Recognition of a TPR repeat protein by a nanobody

A helical surface that mixes charged and nonpolar side chains poses a double problem: a binder must cover the hydrocarbon while leaving each charge either a partner or access to water. The target here, a TPR repeat-containing protein from Verrucomicrobiota, presents such a surface near its C terminus, where leucine, isoleucine and tryptophan lie among glutamate, lysine and arginine.

Target sequence: MESKMEFYELGNEALAVGELEKARFYYEKSVECDPSYFEGWQALAMAYYKLGEYEKAVNANKKAIELRPNDSMVWTSLSLAYIRMGNKIEAEKASLRARILSWKNKS

Starting nanobody: QVQLQESGGGLVQPGGSLRLSCAASGFTSGVYFMSWVRQAPGEGREWVSGIFKNTGVTDYADSVKGRFTIARDNVKNTLYLLMDSLKSDDTAVYYCAKTEITDDENGPPLIESWGQGTQVTVSS

A model of the two together, with the target as the first chain:
């Protein structure tokens, strides 16, 4: 198992027992090992959001978006972070992108 | 309890024009945007145009830029889609949609409300 994945799994374990700061620490280590690790950035963004570190959550979501710009869930996560910061304008823009991506799928 | 009702669809010739309306009722507050979304038979939904609550900025899909115009009448609480230079591939059911962004931990982060749709048919 690669080091990025080991740290990601340790982060998941910490999260499962409610140790948010420990989960954030391991997710930071995961993306330090491999800055192109999408799952690490997505998990880190979620950890920052749950800790109320919304500006850091925005930055981590933007990294995940750079890696997978067509993933509607990361755009939704970005929108939520902006809402919590009171940035309604950017929240609306991000949520539109999330919805356009999900609406393009055939039913 | 948001309700959306579309009208103004119909049969037109290529190159023709239509104006779609979406009457909105019920409480709407917070952060949201309004959209026109269309669906041709056997196809996925395609976002056509949107307008943001907080800026009033409009945006359009590339396929309709320069031909379609979204507008809102704040007094009537009505959303419009002005469609010019219609083509056969514009044939679809057109829906009015409202997407609200919420941080309510007990509910979904995005709440959508949809109208029932109005049929636009462009045939020669």
């Amino acid at each position: 198992m690669e080091s990025k994945m080991e740290f990601y799994e340790l982060g998941n374990e910490a999260l499962a027992v409610g140790e948010l700061e420990k989960a954030r620490f391991y997710y930071e280590k995961s993306v330090e090992c491999d800055p192109s690790y999408f799952e690490g950035w997505q998990a880190l963004a979620m950890a920052y959001y749950k800790l109320g570190e919304y500006e850091k959550a925005v930055n981590a979501n933007k990294k995940a978006i750079e890696l997978r710009p067509n993933d509607s869930m990361v755009w939704t996560s970005l929108s939520l972070a902006y809402i919590r910061m009171g940035n309604k304008i950017e929240a609306e823009k991000a949520s539109l992108r999330a919805r356009i991506l999900s609406w393009k799928n055939k039913s | 309890q948001v309700q959306l009702q579309e009208s103004g669809g119909g049969l037109v010739q290529p190159g023709g024009s239509l104006r779609l309306s979406c009457a909105a009722s019920g409480f709407t507050s917070g952060v949201y945007f309004m959209s026109w979304v269309r669906q041709a038979p056997g196809e996925g939904r395609e976002w056509v145009s949107g307008i943001f609550k907080n800026t009033g900025v409009t945006d359009y899909a590339d396929s309709v830029k320069g031909r379609f115009t979204i507008a809102r009448d704040n007094v009537k609480n009505t959303l419009y889609l002005l469609m010019d230079s219609l083509k056969s591939d514009d044939t679809a059911v057109y829906y009015c949609a409202k997407t609200e962004i919420t941080d309510d931990e007990n509910g979904p982060p995005l709440i959508e409300s949809w109208g029932q749709g109005t049929q636009v048919t462009v045939s020669s």

Residues are numbered sequentially along each chain, not by an antibody scheme. Each variant carries one mutation in the nanobody and is compared with the parent sequence, the best design up to that point. All structures and binding effects are computed estimates that no experiment has tested.

Variant 1. N54R, in CDR2, is predicted to diminish binding. The asparagine lies against target K88 and E92 and hydrogen-bonds to the glutamate. With arginine there is no reliable model of the complex, so a poor fit for the long, positive side chain near K88 is only an inference.

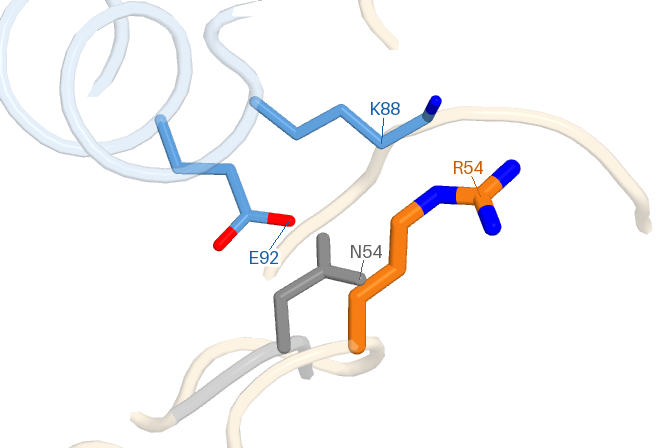
N54R beside target K88 and E92, with the old side chain gray, the new one orange and target residues blue. These views use one predicted model apiece and draw its polar contacts as dashes; the description keeps to bonds found in a majority of the models.

Variant 2. With I101R, in CDR3, computed binding goes down. Isoleucine fits against target I83, E92 and S95, whereas the arginine variant cannot be placed with confidence. A charged group probably costs too much to bury where a compact hydrocarbon sat.

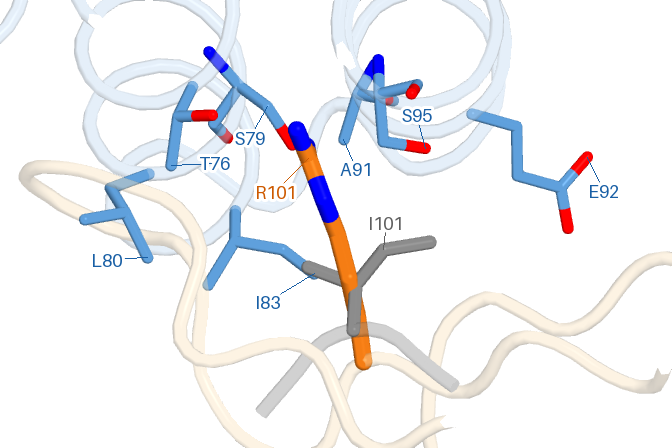
I101R laid onto the parent's pose, among target residues including I83, E92 and S95.

Variant 3. The CDR1 variant S35W is expected to be a weaker binder. The small serine touches target W103, as do nanobody framework residues V37, W47 and W114. The variant's contacts are uncertain, but there may be no room for a second indole ring.

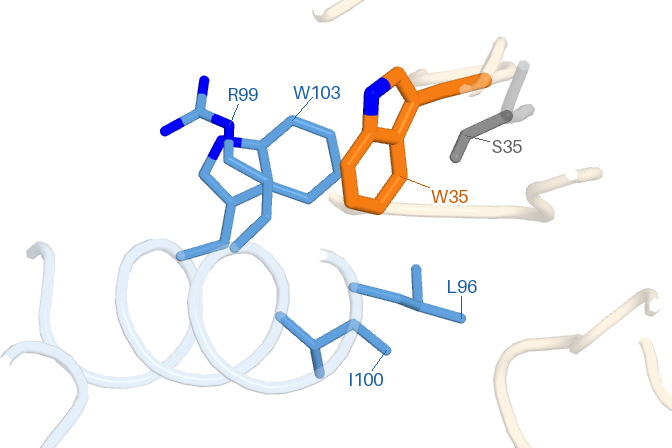
S35W with target L96, R99, I100 and W103.

Variant 4. P109K, in CDR3, comes out behind in the prediction. Proline rests on target T76 and L80, and no dependable arrangement emerges for lysine. The mutation may sacrifice both a nonpolar contact and the ring's restraint on the loop.

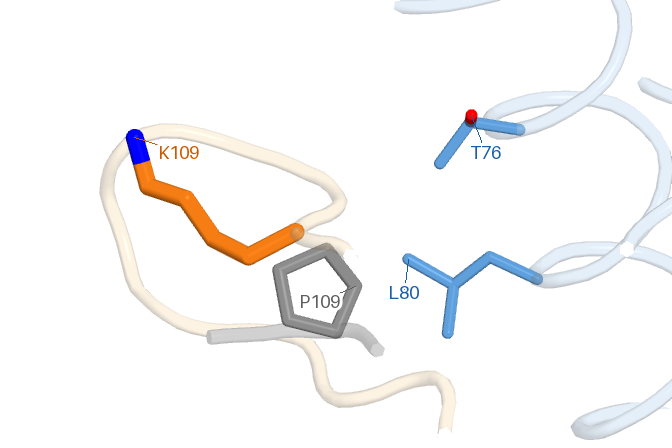
P109K next to target T76 and L80.

Variant 5. A nanobody carrying T99W in CDR3 is predicted to bind more weakly. Its original threonine sits against target R99, which several other nanobody side chains also touch. Tryptophan could crowd this group, although the modeled complex is too uncertain to show it.

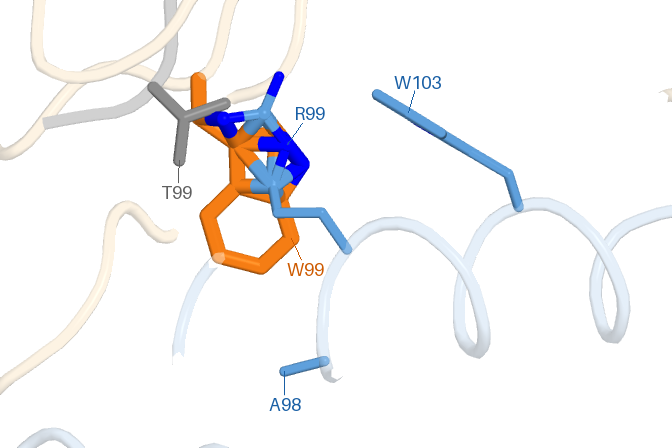
T99W with target A98, R99 and W103.

Variant 6. Computed binding goes down with S35E. The serine's contact with target W103 gives way to an ill-defined complex. Like tryptophan, glutamate may be too large here, and it would also bring a charge into largely nonpolar surroundings.

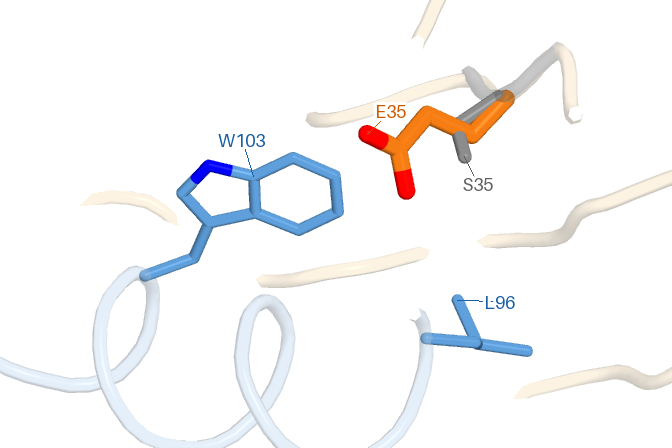
S35E superimposed on the parent's pose, near target L96 and W103.

Variant 7. L110F, in CDR3, is predicted to boost binding greatly. Leucine touches target S95 and R99; phenylalanine keeps both and also reaches T76 and A98. The broad ring appears to bridge two target helices, outweighing the loss of packing between nanobody D103 and target I83 and between nanobody E112 and target R99. L110F joins the parent sequence.

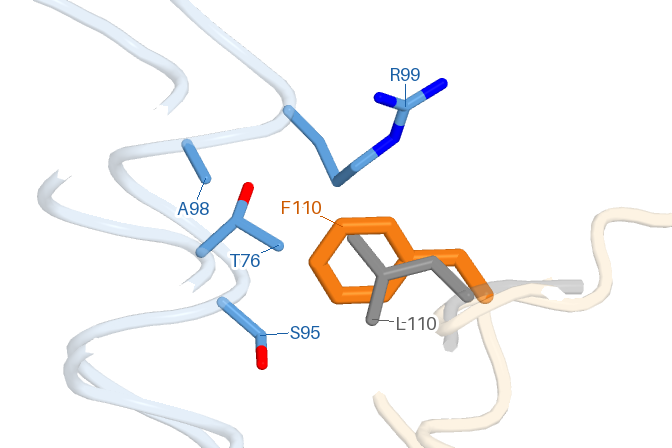
L110F among target T76, S95, A98 and R99.

Variant 8. F110D comes out behind the new parent sequence in the prediction. Aspartate forms a salt bridge with target R99, and nanobody E112 again leans on that arginine, but the ring's packing against target T76, S95, A98 and R99 disappears. The ion pair seems to repay only part of the loss.

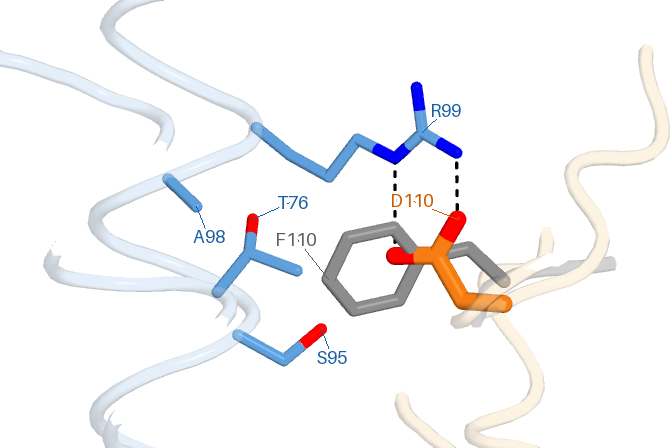
F110D with target T76, S95, A98 and R99.

Variant 9. The CDR2 variant F52A is expected to be a much weaker binder. Phenylalanine covers target E92, K93 and L96, and without it the nanobody has no well-defined position. A methyl group presumably cannot replace a ring that spans a leucine and its charged neighbors.

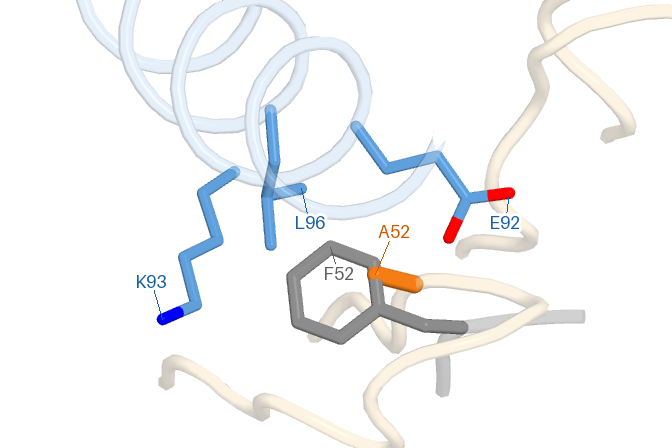
F52A facing target E92, K93 and L96.

Variant 10. S35L is predicted to diminish binding sharply. Where serine meets target W103, leucine yields no trustworthy geometry. Aromatic, acidic and aliphatic replacements have all fallen behind, which suggests that size is the common difficulty.

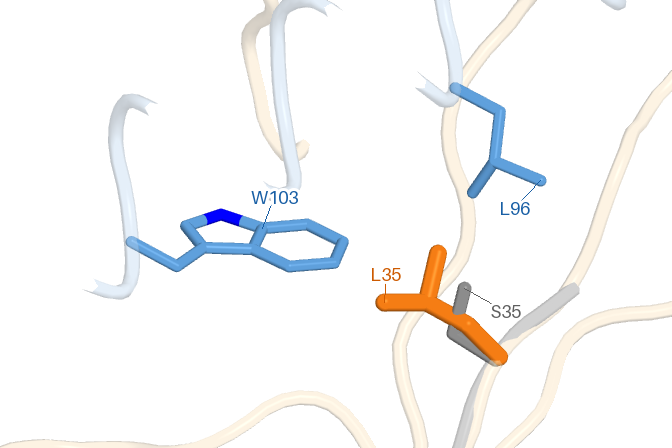
S35L overlaid on the parent's pose, with target L96 and W103.

Variant 11. With E112F, in CDR3, computed binding goes down steeply. Glutamate makes a salt bridge to target R99 and both touches and hydrogen-bonds to target W103. The variant's placement is unresolved, but phenylalanine can supply neither polar interaction, which is the likely cause.

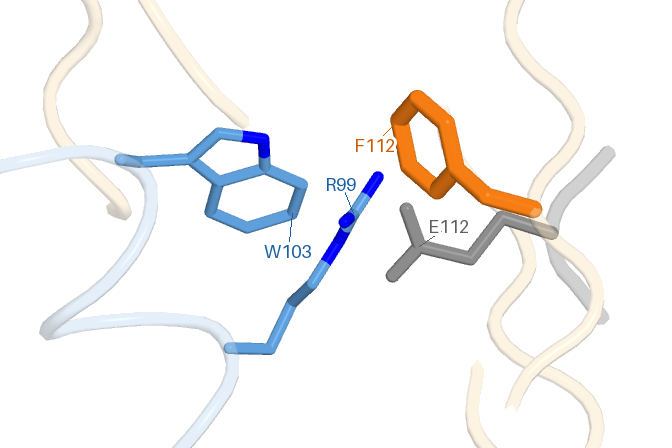
E112F beside target R99 and W103.

Variant 12. The CDR2 variant T55S is predicted to bind more tightly. Serine retains threonine's contact with target I89, while the backbones of nanobody Y32 and K53 gain hydrogen bonds to target E92 relative to the parent sequence. Removing a methyl group may let the loops settle around that glutamate. T55S is carried forward with L110F.

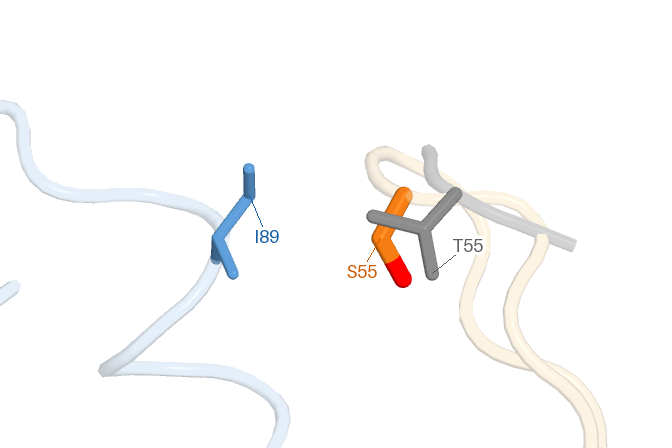
T55S next to target I89.

Variant 13. F33V, in CDR1, comes out ahead in the prediction. Phenylalanine lies on target S95, L96 and R99; valine keeps L96 and touches E92 instead of the other two. Nanobody F110 now also reaches target S79, so the smaller residue may allow CDR3 to seat more closely. This mutation also enters the parent sequence.

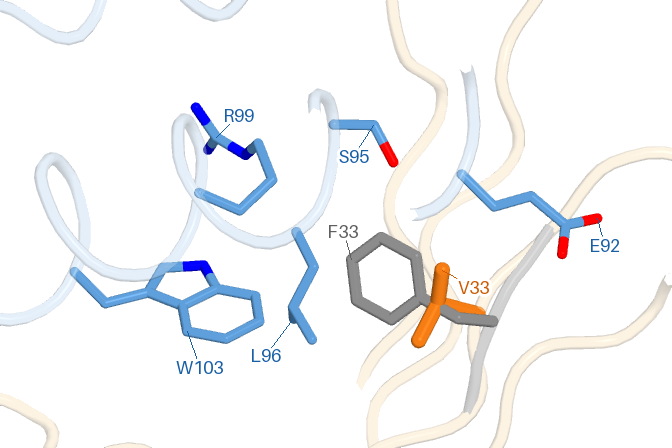
F33V with target E92, S95, L96, R99 and W103.

Variant 14. T99Q is predicted to diminish binding. Glutamine preserves threonine's contact with target R99 and adds hydrogen bonds to the side chain and backbone of target S95, while nanobody E105 shifts its packing from target R84 to Y49. These contacts do not readily explain the result. As with tryptophan, a side chain larger than threonine may be hard to accommodate.

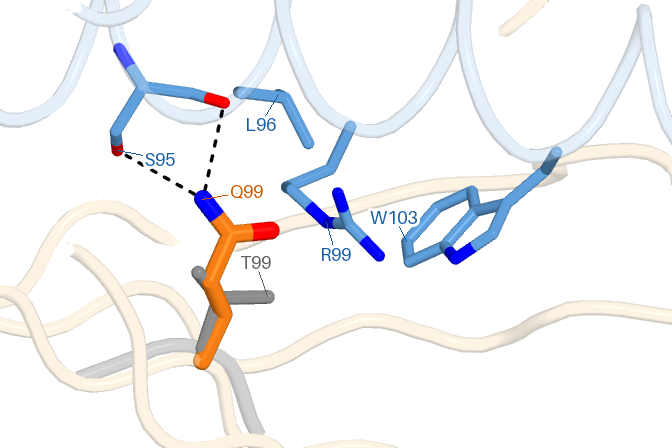
T99Q among target S95, L96, R99 and W103.

Variant 15. The F110I variant is predicted to bind far more weakly. Isoleucine still meets target T76, S95 and R99 but loses the ring's contacts with S79 and A98. Taken with leucine and aspartate, it suggests that this position depends on the reach and flat shape of phenylalanine, beyond nonpolar character alone.

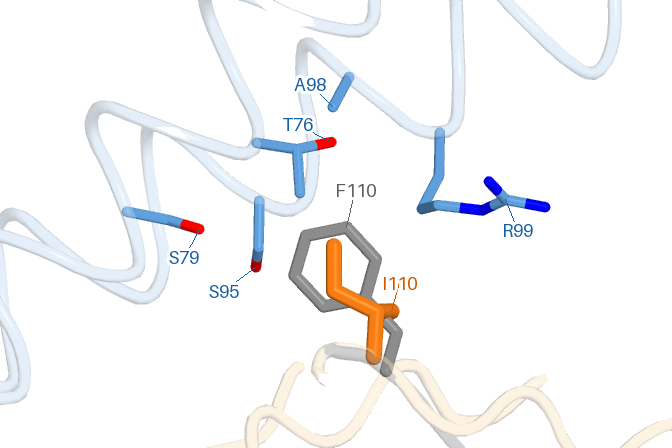
F110I with target T76, S79, S95, A98 and R99.

Variant 16. D103E, in CDR3, leaves computed binding about the same. In the parent sequence the aspartate only grazes target I83 and R84, and the longer glutamate comes to rest on I83. That contact apparently adds little, and the mutation is not kept.

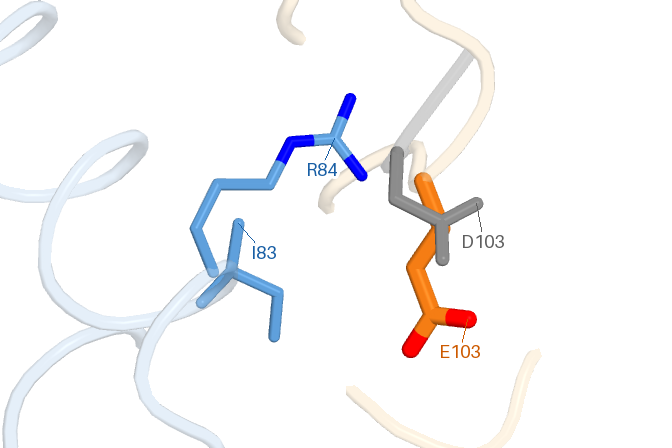
D103E near target I83 and R84.

Variant 17. N54R, now made in the parent sequence with three mutations, is again expected to give a weaker binder. Arginine keeps the backbone hydrogen bond to target E92 and the packing against K88 and E92, but loses asparagine's side-chain hydrogen bond. It also touches target I89, which nanobody S55 ceases to contact, and places its positive charge close to target K88. Repulsion and the missing bond plausibly account for the decline.

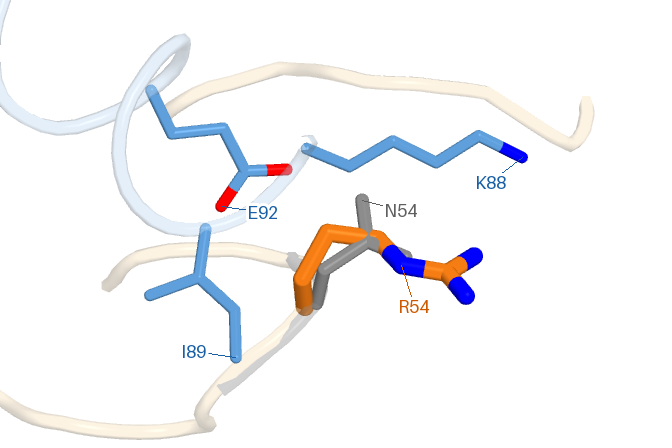
N54R with target K88, I89 and E92.

The highest-ranked design of the series combines F33V, T55S and L110F. Its interface is modeled with confidence, and it is predicted to bind far more tightly than the starting nanobody.

Final nanobody: QVQLQESGGGLVQPGGSLRLSCAASGFTSGVYVMSWVRQAPGEGREWVSGIFKNSGVTDYADSVKGRFTIARDNVKNTLYLLMDSLKSDDTAVYYCAKTEITDDENGPPFIESWGQGTQVTVSS

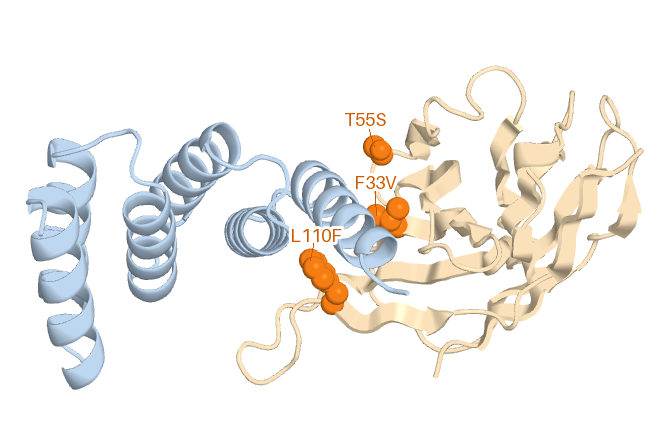
The whole final complex, with the target pale blue, the nanobody pale orange and side chains that differ from the start as orange spheres.

The predictions favor a binder that covers this target's helices with well-fitted nonpolar side chains. Phenylalanine is preferred at nanobody position 110, spanning target T76, S79, S95, A98 and R99, and at position 52, over target E92, K93 and L96. Nanobody I101 and P109 fare better than positively charged replacements. Framework residues V37, R45, W47 and W114 surround target W103, although no variant tests their contribution.

The favored polar contacts are specific: glutamate at nanobody position 112 serves target R99 and W103, while asparagine at 54 joins backbone groups of CDR1 and CDR2 in bonding to target E92. Around these contacts the predictions prefer compact nanobody residues, namely valine at 33, serine at 35 and 55, and threonine at 99. They argue against added bulk beside target R99 and W103, a positive charge next to target K88, and trading the ring at nanobody position 110 for an aliphatic chain or a salt bridge.